The target is an OB domain-containing protein.

Target sequence: MDTITRFSLLSIVLGLTGLYFISNLEPELVKISEIDKTYLNKIVSTSGKVRNLYISNSSTLFLVLEENGKKIDVVMFRASNINLGKGDYVLVKGEVCLYKNKLEIIAREIKKL

Starting binder: QSLAERIFEIKESLMKKAVENLGGIFVRKRRGSSSEEAYLLERLLYVFDFFVDNALKFIIELQ

The two are predicted to dock like this:
């Protein structure tokens, strides 16, 4: 096995290891007040207090998060085993989307704090 | 499916996951945030992707 092949294999190992560590870093928390149209189609993590909560017949969870007087709508499709109530503090990870000219988060994860 | 193709799929999966997790940081950096850690992570992400891609291409060309 020649020297160039050894360096190429080493590069693959180091590169994949580096990507693995970066891919497992926690996303930075973004305040509700900082979420605007520049975040469209990006994954964010945000936190806040549940103001309103509703689960539809189709198992879609609708809630309103509030932090420091700022609110954002959160939607989670196929929500099951959700143990949340009004007044709970939660961490939401999801994609920022525009709906009826308002920003909302399509949640992938909701964790009770 | 060859070994090189499997490694490439793993790399693309890791790259996608890393971009998703760092998405908010990248947006804040473009808006002028001063966090050096976010800029370093972005640079390292693309450096690792570049090295894996080029090493795989080189190994495939040797076969």
């Amino acid at each position: 096995m020649d020297t160039i092949t050894r360096f190429s294999l080493l590069s693959i190992v180091l590169g994949l290891t580096g990507l693995y560590f970066i891919s497992n870093l926690e996303p930075e928390l973004v305040k509700i007040s900082e979420i605007d149209k520049t975040y469209l189609n990006k994954i964010v993590s945000t936190s806040g207090k549940v103001r309103n909560l509703y689960i539809s017949n189709s198992s879609t969870l609708f809630l309103v998060l509030e932090e420091n007087g700022k609110k954002i709508d959160v939607v989670m499709f196929r929500a099951s085993n959700i143990n949340l109530g009004k007044g709970d503090y939660v961490l939401v990870k999801g994609e920022v989307c525009l709906y009826k000219n308002k920003l909302e988060i399509i949640a992938r994860e909701i964790k009770k704090l | 499916q060859s070994l090189a193709e499997r490694i490439f799929e793993i790399k693309e999966s890791l790259m996608k996951k890393a971009v998703e997790n760092l998405g908010g940081i990248f947006v804040r950096k473009r808006r002028g945030s001063s966090s050096e850690e976010a800029y370093l992570l972005e640079r390292l992400l693309y450096v690792f992707d570049f090295f894996v891609d080029n090493a795989l291409k080189f190994i495939i060309e040797l076969q």

All the structures and binding effects here are computed, and none has been measured.

## Candidate 1

We change the binder by E20D, G23L and D49W, and the predicted result is weaker binding. In the starting design, E20 rests on target I43 and forms a salt bridge with target R108, while G23 and D49 make little or no contact. The shorter aspartate might miss that bridge, but this candidate cannot be placed reliably, so the cause stays open.

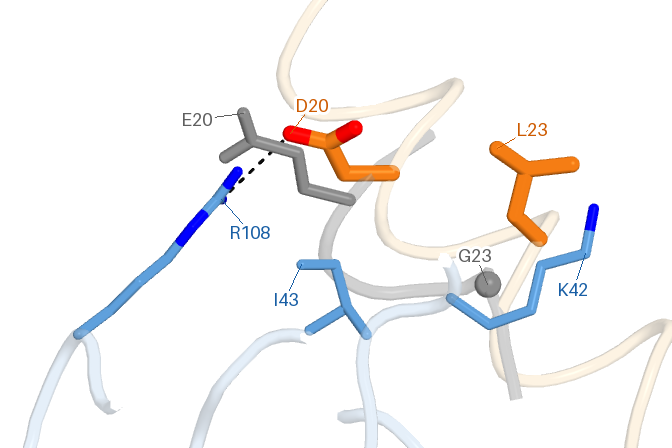
E20D and G23L near target K42, I43 and R108, with old side chains gray, new ones orange and target residues blue. Here and below, any dashes link polar atoms that lie close in one sampled model; the text follows the consensus of the predictions, so the two can differ.

## Candidate 2

After L41Y, F48Y and L62Y, predicted affinity stays about level with the current lead, still our starting design. On the binder's second helix, L41 meets target L25, F48 lies over target G15, G18, L19 and I22, and L62 grazes target T5. Where the tyrosines sit is uncertain, so the tie says little about their fit.

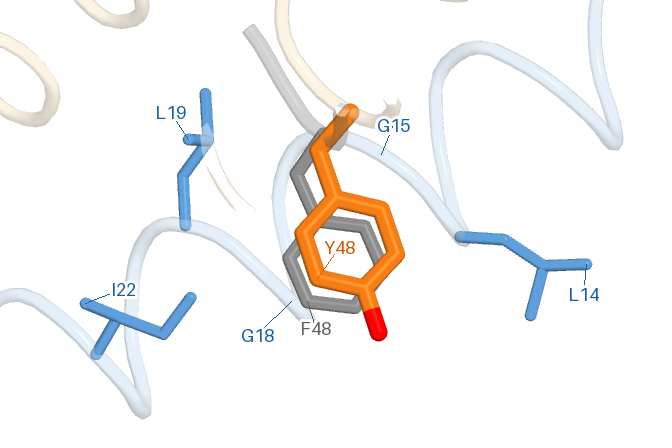
F48Y with target L14, G15, G18, L19 and I22.

## Candidate 3

The variant with A18L, L44Y and A55H is predicted to be a weaker binder. A18 sits against target I22 and S23, A55 against target S8 and I12, and L44 only brushes target I22. Replacing the alanines may crowd the target helix, though we have no dependable model to check.

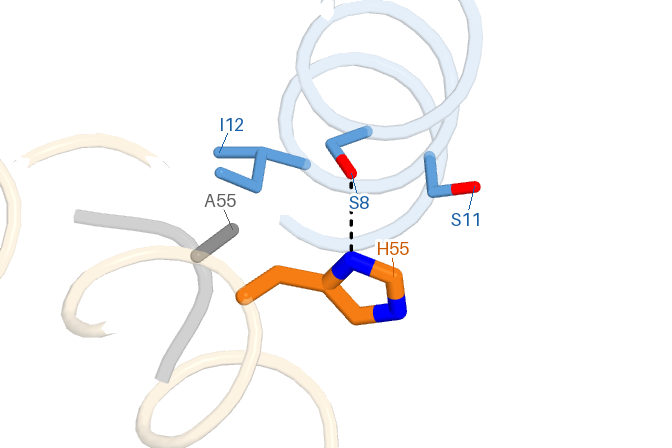
A55H beside target S8, S11 and I12.

## Candidate 4

Now we make L14F alone, with no net effect on computed binding. The leucine, on the binder's first helix, lies against target L19 and Y20. Phenylalanine keeps the hydrophobic character, but its contacts are unresolved, and we keep leucine.

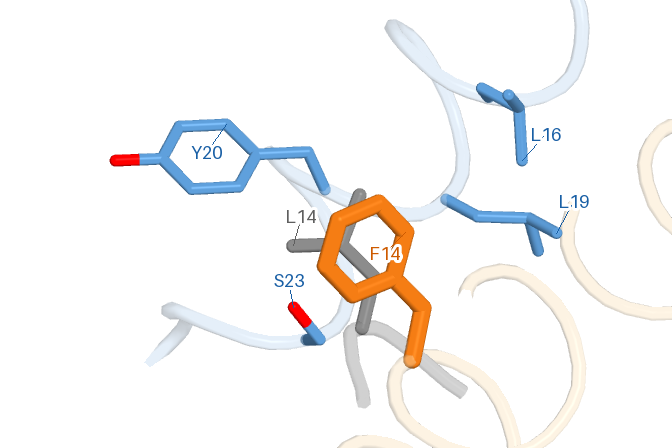
L14F with target L16, L19, Y20 and S23.

## Candidate 5

With L14M, N21F and R28M, predicted affinity decreases. Besides altering L14's packing, this removes polar groups: N21 hydrogen-bonds to target K93 and the backbone of target S23 and L25, and R28 pairs with target E28. Phenylalanine cannot supply those hydrogen bonds, a plausible cost, but the complex is too uncertain to single it out.

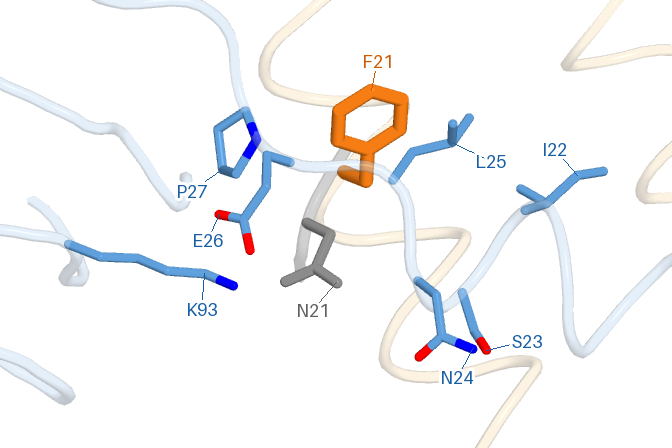
N21F with target I22, S23, N24, L25 and K93.

## Candidate 6

Carrying I7Y, K11M and L62H, the binder is expected to hold the target less well. K11 lies along target L16 and L19, while I7 skims target I12 and L16, and L62 is marginal. Methionine looks reasonable beside leucines, yet no clear binding arrangement emerges, and the contacts leave the decline unexplained.

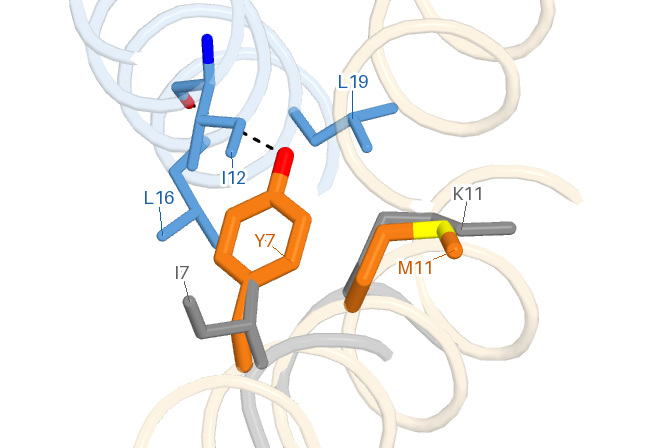
I7Y and K11M near target I12, L16 and L19.

## Candidate 7

We reverse one charge with E20K, and predicted binding improves greatly. Glutamate paired with target R108, whereas lysine forms a salt bridge with target E95. It still rests on target I43, and their backbones now share a hydrogen bond. We can infer that a long, positive side chain anchors the first helix better against these target strands. Although binder N21 loses its bond to target S23 and binder I25 leaves target E28, this becomes the current lead.

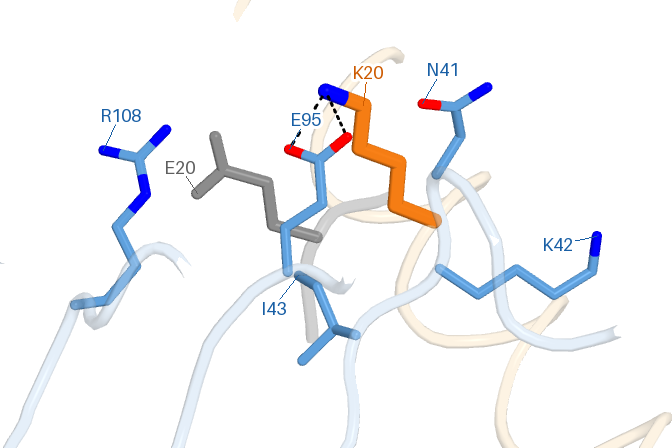
E20K with target K42, I43, E95 and R108.

## Candidate 8

Following K20H, F51Y and I59M, computed affinity falls sharply from the current lead. F51 only grazed target S11, while I59 sat on target S8 and L9. Histidine is shorter than lysine and mostly uncharged, so losing the bridge to target E95 is a reasonable suspicion, with no trustworthy structure to confirm it.

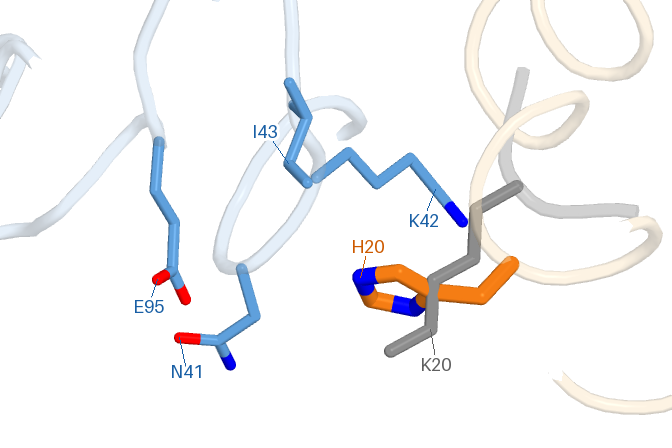
K20H with target N41, K42, I43 and E95.

## Candidate 9

The combination K11R, K20E and L56A is predicted to be a much weaker binder. It alters the side chain over target L16 and L19, restores the negative charge near target E95, and trims the leucine covering target I12. The new contacts are unknown, but the decline fits the preference for lysine at binder position 20.

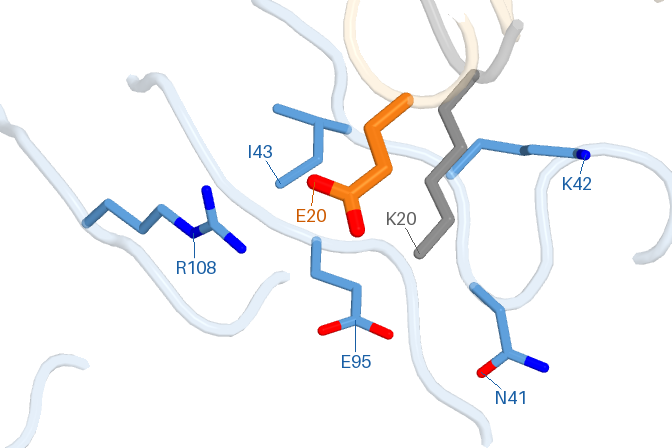
K20E with target K42, I43, E95 and R108.

## Candidate 10

Next come K11Y, L14I and A55M, and modelled binding is heavily impaired. The original residues all lie on the target's long helix, K11 and L14 around target L19, and A55 by target S8 and I12. Added bulk or altered branching may spoil that fit, though the model cannot settle on a placement. Keeping K20 is evidently not enough.

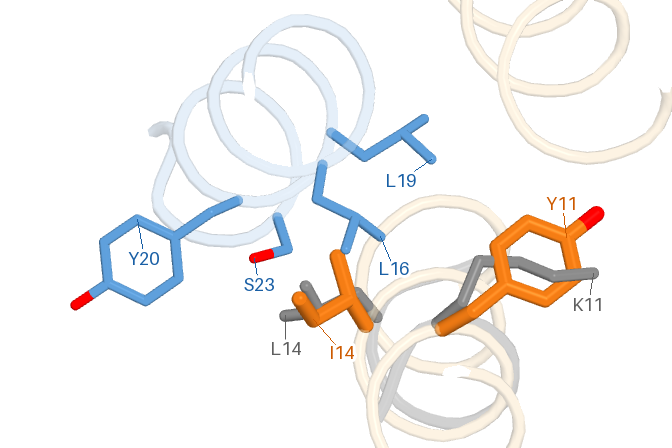
L14I and K11Y with target L16, L19, Y20 and S23.

## Candidate 11

With K11H, K17R and F51L, predicted affinity increases. H11 has less contact with target L16 and L19 than lysine had. R17 stays on target S23 and trades a hydrogen bond to target N24 for one to the S23 backbone, though it approaches the like-charged target R108. L51 settles onto target S11 and L14, where phenylalanine only grazed S11. That packing may help, but we cannot separate the changes, and all three enter the current lead.

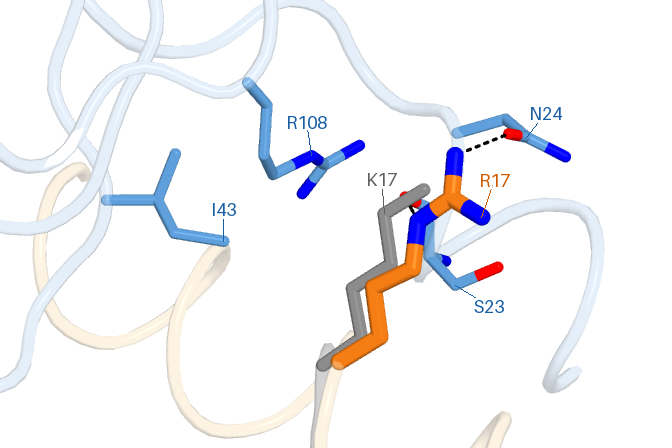
K17R with target S23, N24, I43 and R108.

## Candidate 12

The variant with V19E, F26L and R28V is predicted to be a stronger binder. Binder positions 19 and 26 make no lasting contact before or after. R28 had salt bridges to target E28 and E34 and a hydrogen bond to the target L29 backbone, whereas valine simply nestles against target E28 and Y39. Binder I25 also gains contact with target L25 and E28. Close packing may be worth more here than exposed charge pairs, though no change is isolated. We carry all three forward.

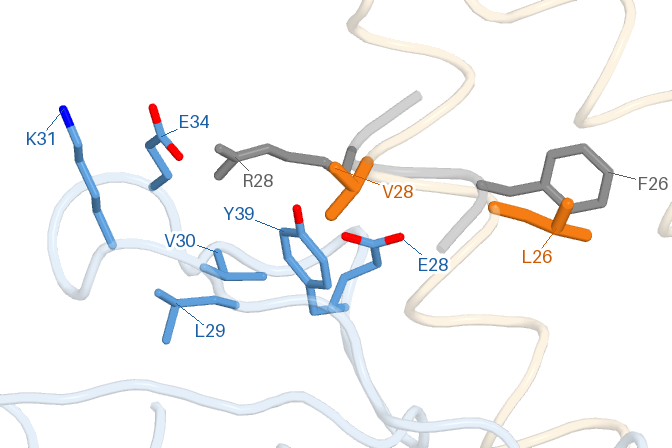
R28V and F26L near target E28, L29, E34 and Y39.

## Candidate 13

We introduce I10F, and computed binding is essentially unchanged. Both side chains lie on target L16, and binder H11 now touches that leucine more fully. Either hydrophobic residue seems adequate, so isoleucine stays.

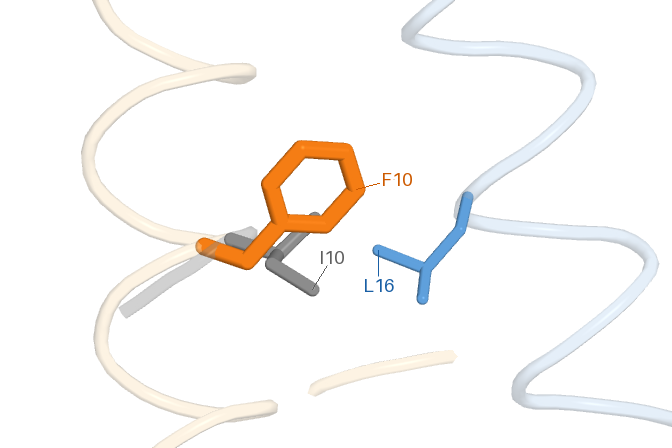
I10F beside target L16.

## Candidate 14

After I59L, predicted affinity is maintained. The contact shifts from target S8 and L9 to target T5 and S8, while binder L51 loses target S11. This looks like an even trade, and the current lead stands.

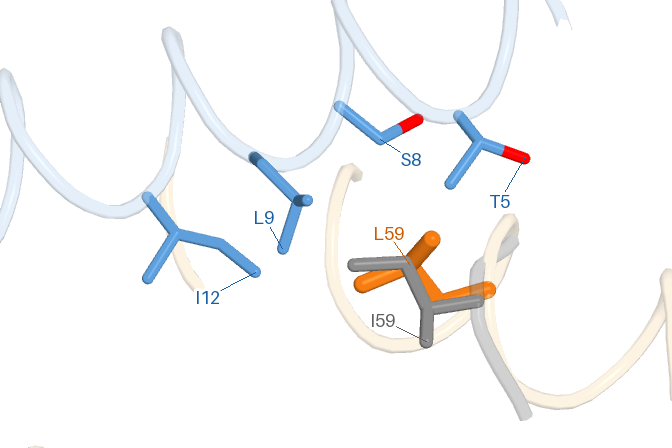
I59L with target T5, S8, L9 and I12.

## Candidate 15

With I7F, K20L and F58Y, we have a far weaker binder by prediction. Both aromatic replacements gain contact, F7 with target I12 and L16, and Y58 with target I4 and T5. L20 keeps the backbone hydrogen bond to target I43 and touches target N41, but the salt bridge to target E95 is gone. Binder L51 also leaves target L14. The missing charge is the likeliest cause, and the extra packing does not rescue the design.

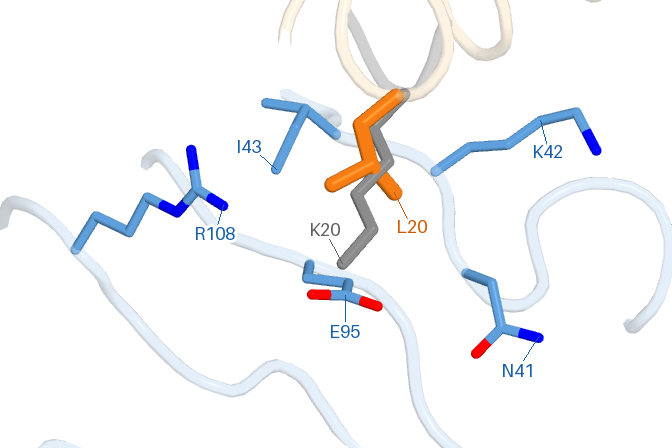
K20L with target N41, K42, I43 and E95.

## Candidate 16

We shorten one side chain with L22A, and predicted binding is enhanced. Leucine pressed on target I22, which alanine hardly reaches. However, binder L41 now meets target I22, and binder N21 regains its hydrogen bond to the target S23 backbone. Removing bulk probably lets the neighbours seat better, and this becomes the current lead.

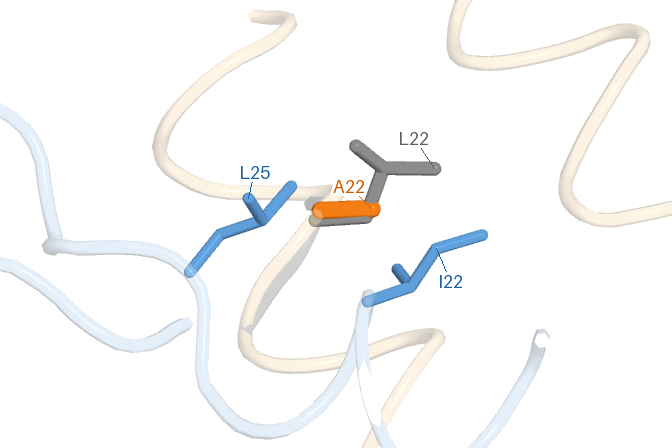
L22A beside target I22 and L25.

## Candidate 17

Following V27A, L45R and F48H, computed affinity drops steeply. V27 fitted against target T38, Y39 and K42, L45 against target I22, and F48 over target G15, G18, L19 and I22. Shrinking the first and making the others polar probably sacrifices hydrophobic burial, though the resulting complex is too doubtful to inspect.

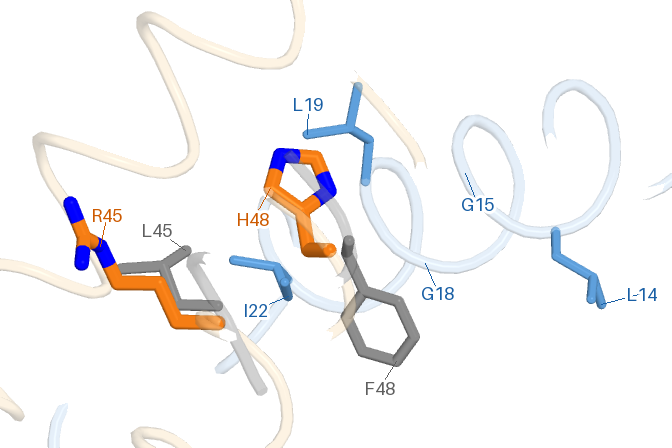
F48H and L45R with target G15, G18, L19 and I22.

## Candidate 18

The single variant A18Y is predicted to be a much weaker binder. Alanine tucked against target L19, I22 and S23, while tyrosine touches only the last two. Binder N21 loses its hydrogen bonds to the backbone of target I22 and L25, despite gains for binder R17 and L41. The ring seems too big, displacing N21 from its partners.

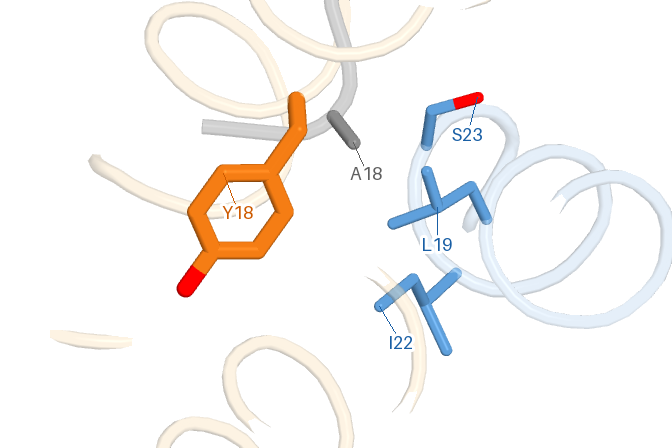
A18Y with target L19, I22 and S23.

## Candidate 19

We change the binder by A18I, V28R and L41M, and the computed effect is a large loss of binding. I18 keeps alanine's partners, R28 restores salt bridges to target E28 and E34 but leaves target Y39, and M41 reaches target L25 as well as I22. Yet binder N21 loses the same hydrogen bonds as with A18Y. That repetition points to crowding at binder position 18, although the other changes may contribute.

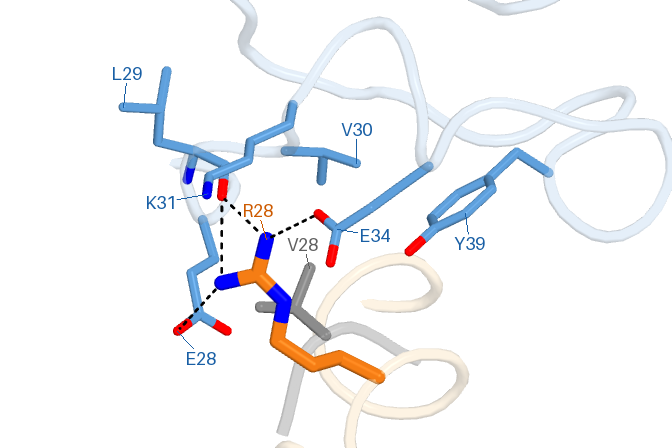
V28R with target E28, L29, E34 and Y39.

## The resulting design

The best design is candidate 16, carrying K11H, K17R, V19E, E20K, L22A, F26L, R28V and F51L. Its modelled interface is confident, and its predicted binding is far better than at the start.

Final binder: QSLAERIFEIHESLMKRAEKNAGGILVVKRRGSSSEEAYLLERLLYVFDFLVDNALKFIIELQ

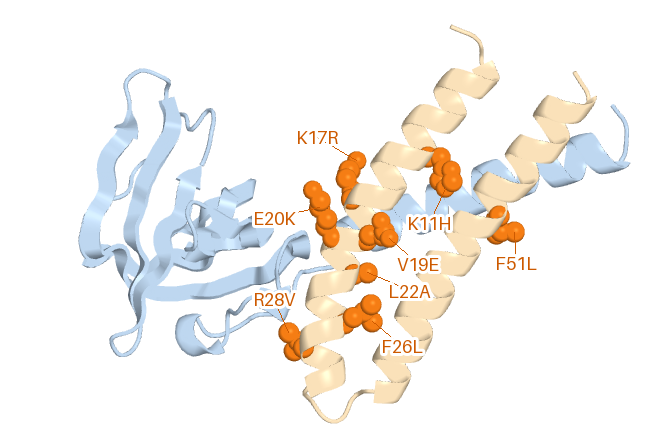
The whole final complex, with the target pale blue, the binder pale orange and side chains that differ from the start as orange spheres.

## What this target wants

The predictions favor a largely hydrophobic face along the target helix from S8 to S23. The binder supplies it through I10, L14, M15 and A18 on its first helix, and L41, L45, F48, L51, V52, A55, L56 and I59 on its second, with F48 covering the target's glycines. Farther along, binder I25, V27 and V28 provide compact packing around target L25, E28 and Y39, with binder K29 and R31 pairing with target E28 and D36.

They also favor lysine at binder position 20, reaching target E95, and asparagine at 21, bonding to the target backbone. Alanines at binder positions 18 and 22 appear to leave room for that asparagine.

The clearest things to avoid are bulk at binder position 18 and loss of the positive charge at 20. Enlarging binder A55 or making L45 and F48 strongly polar also looks unfavorable, though that evidence comes only from combined changes. In these predictions, added contacts bring little when the anchors at positions 20 and 21 are disturbed.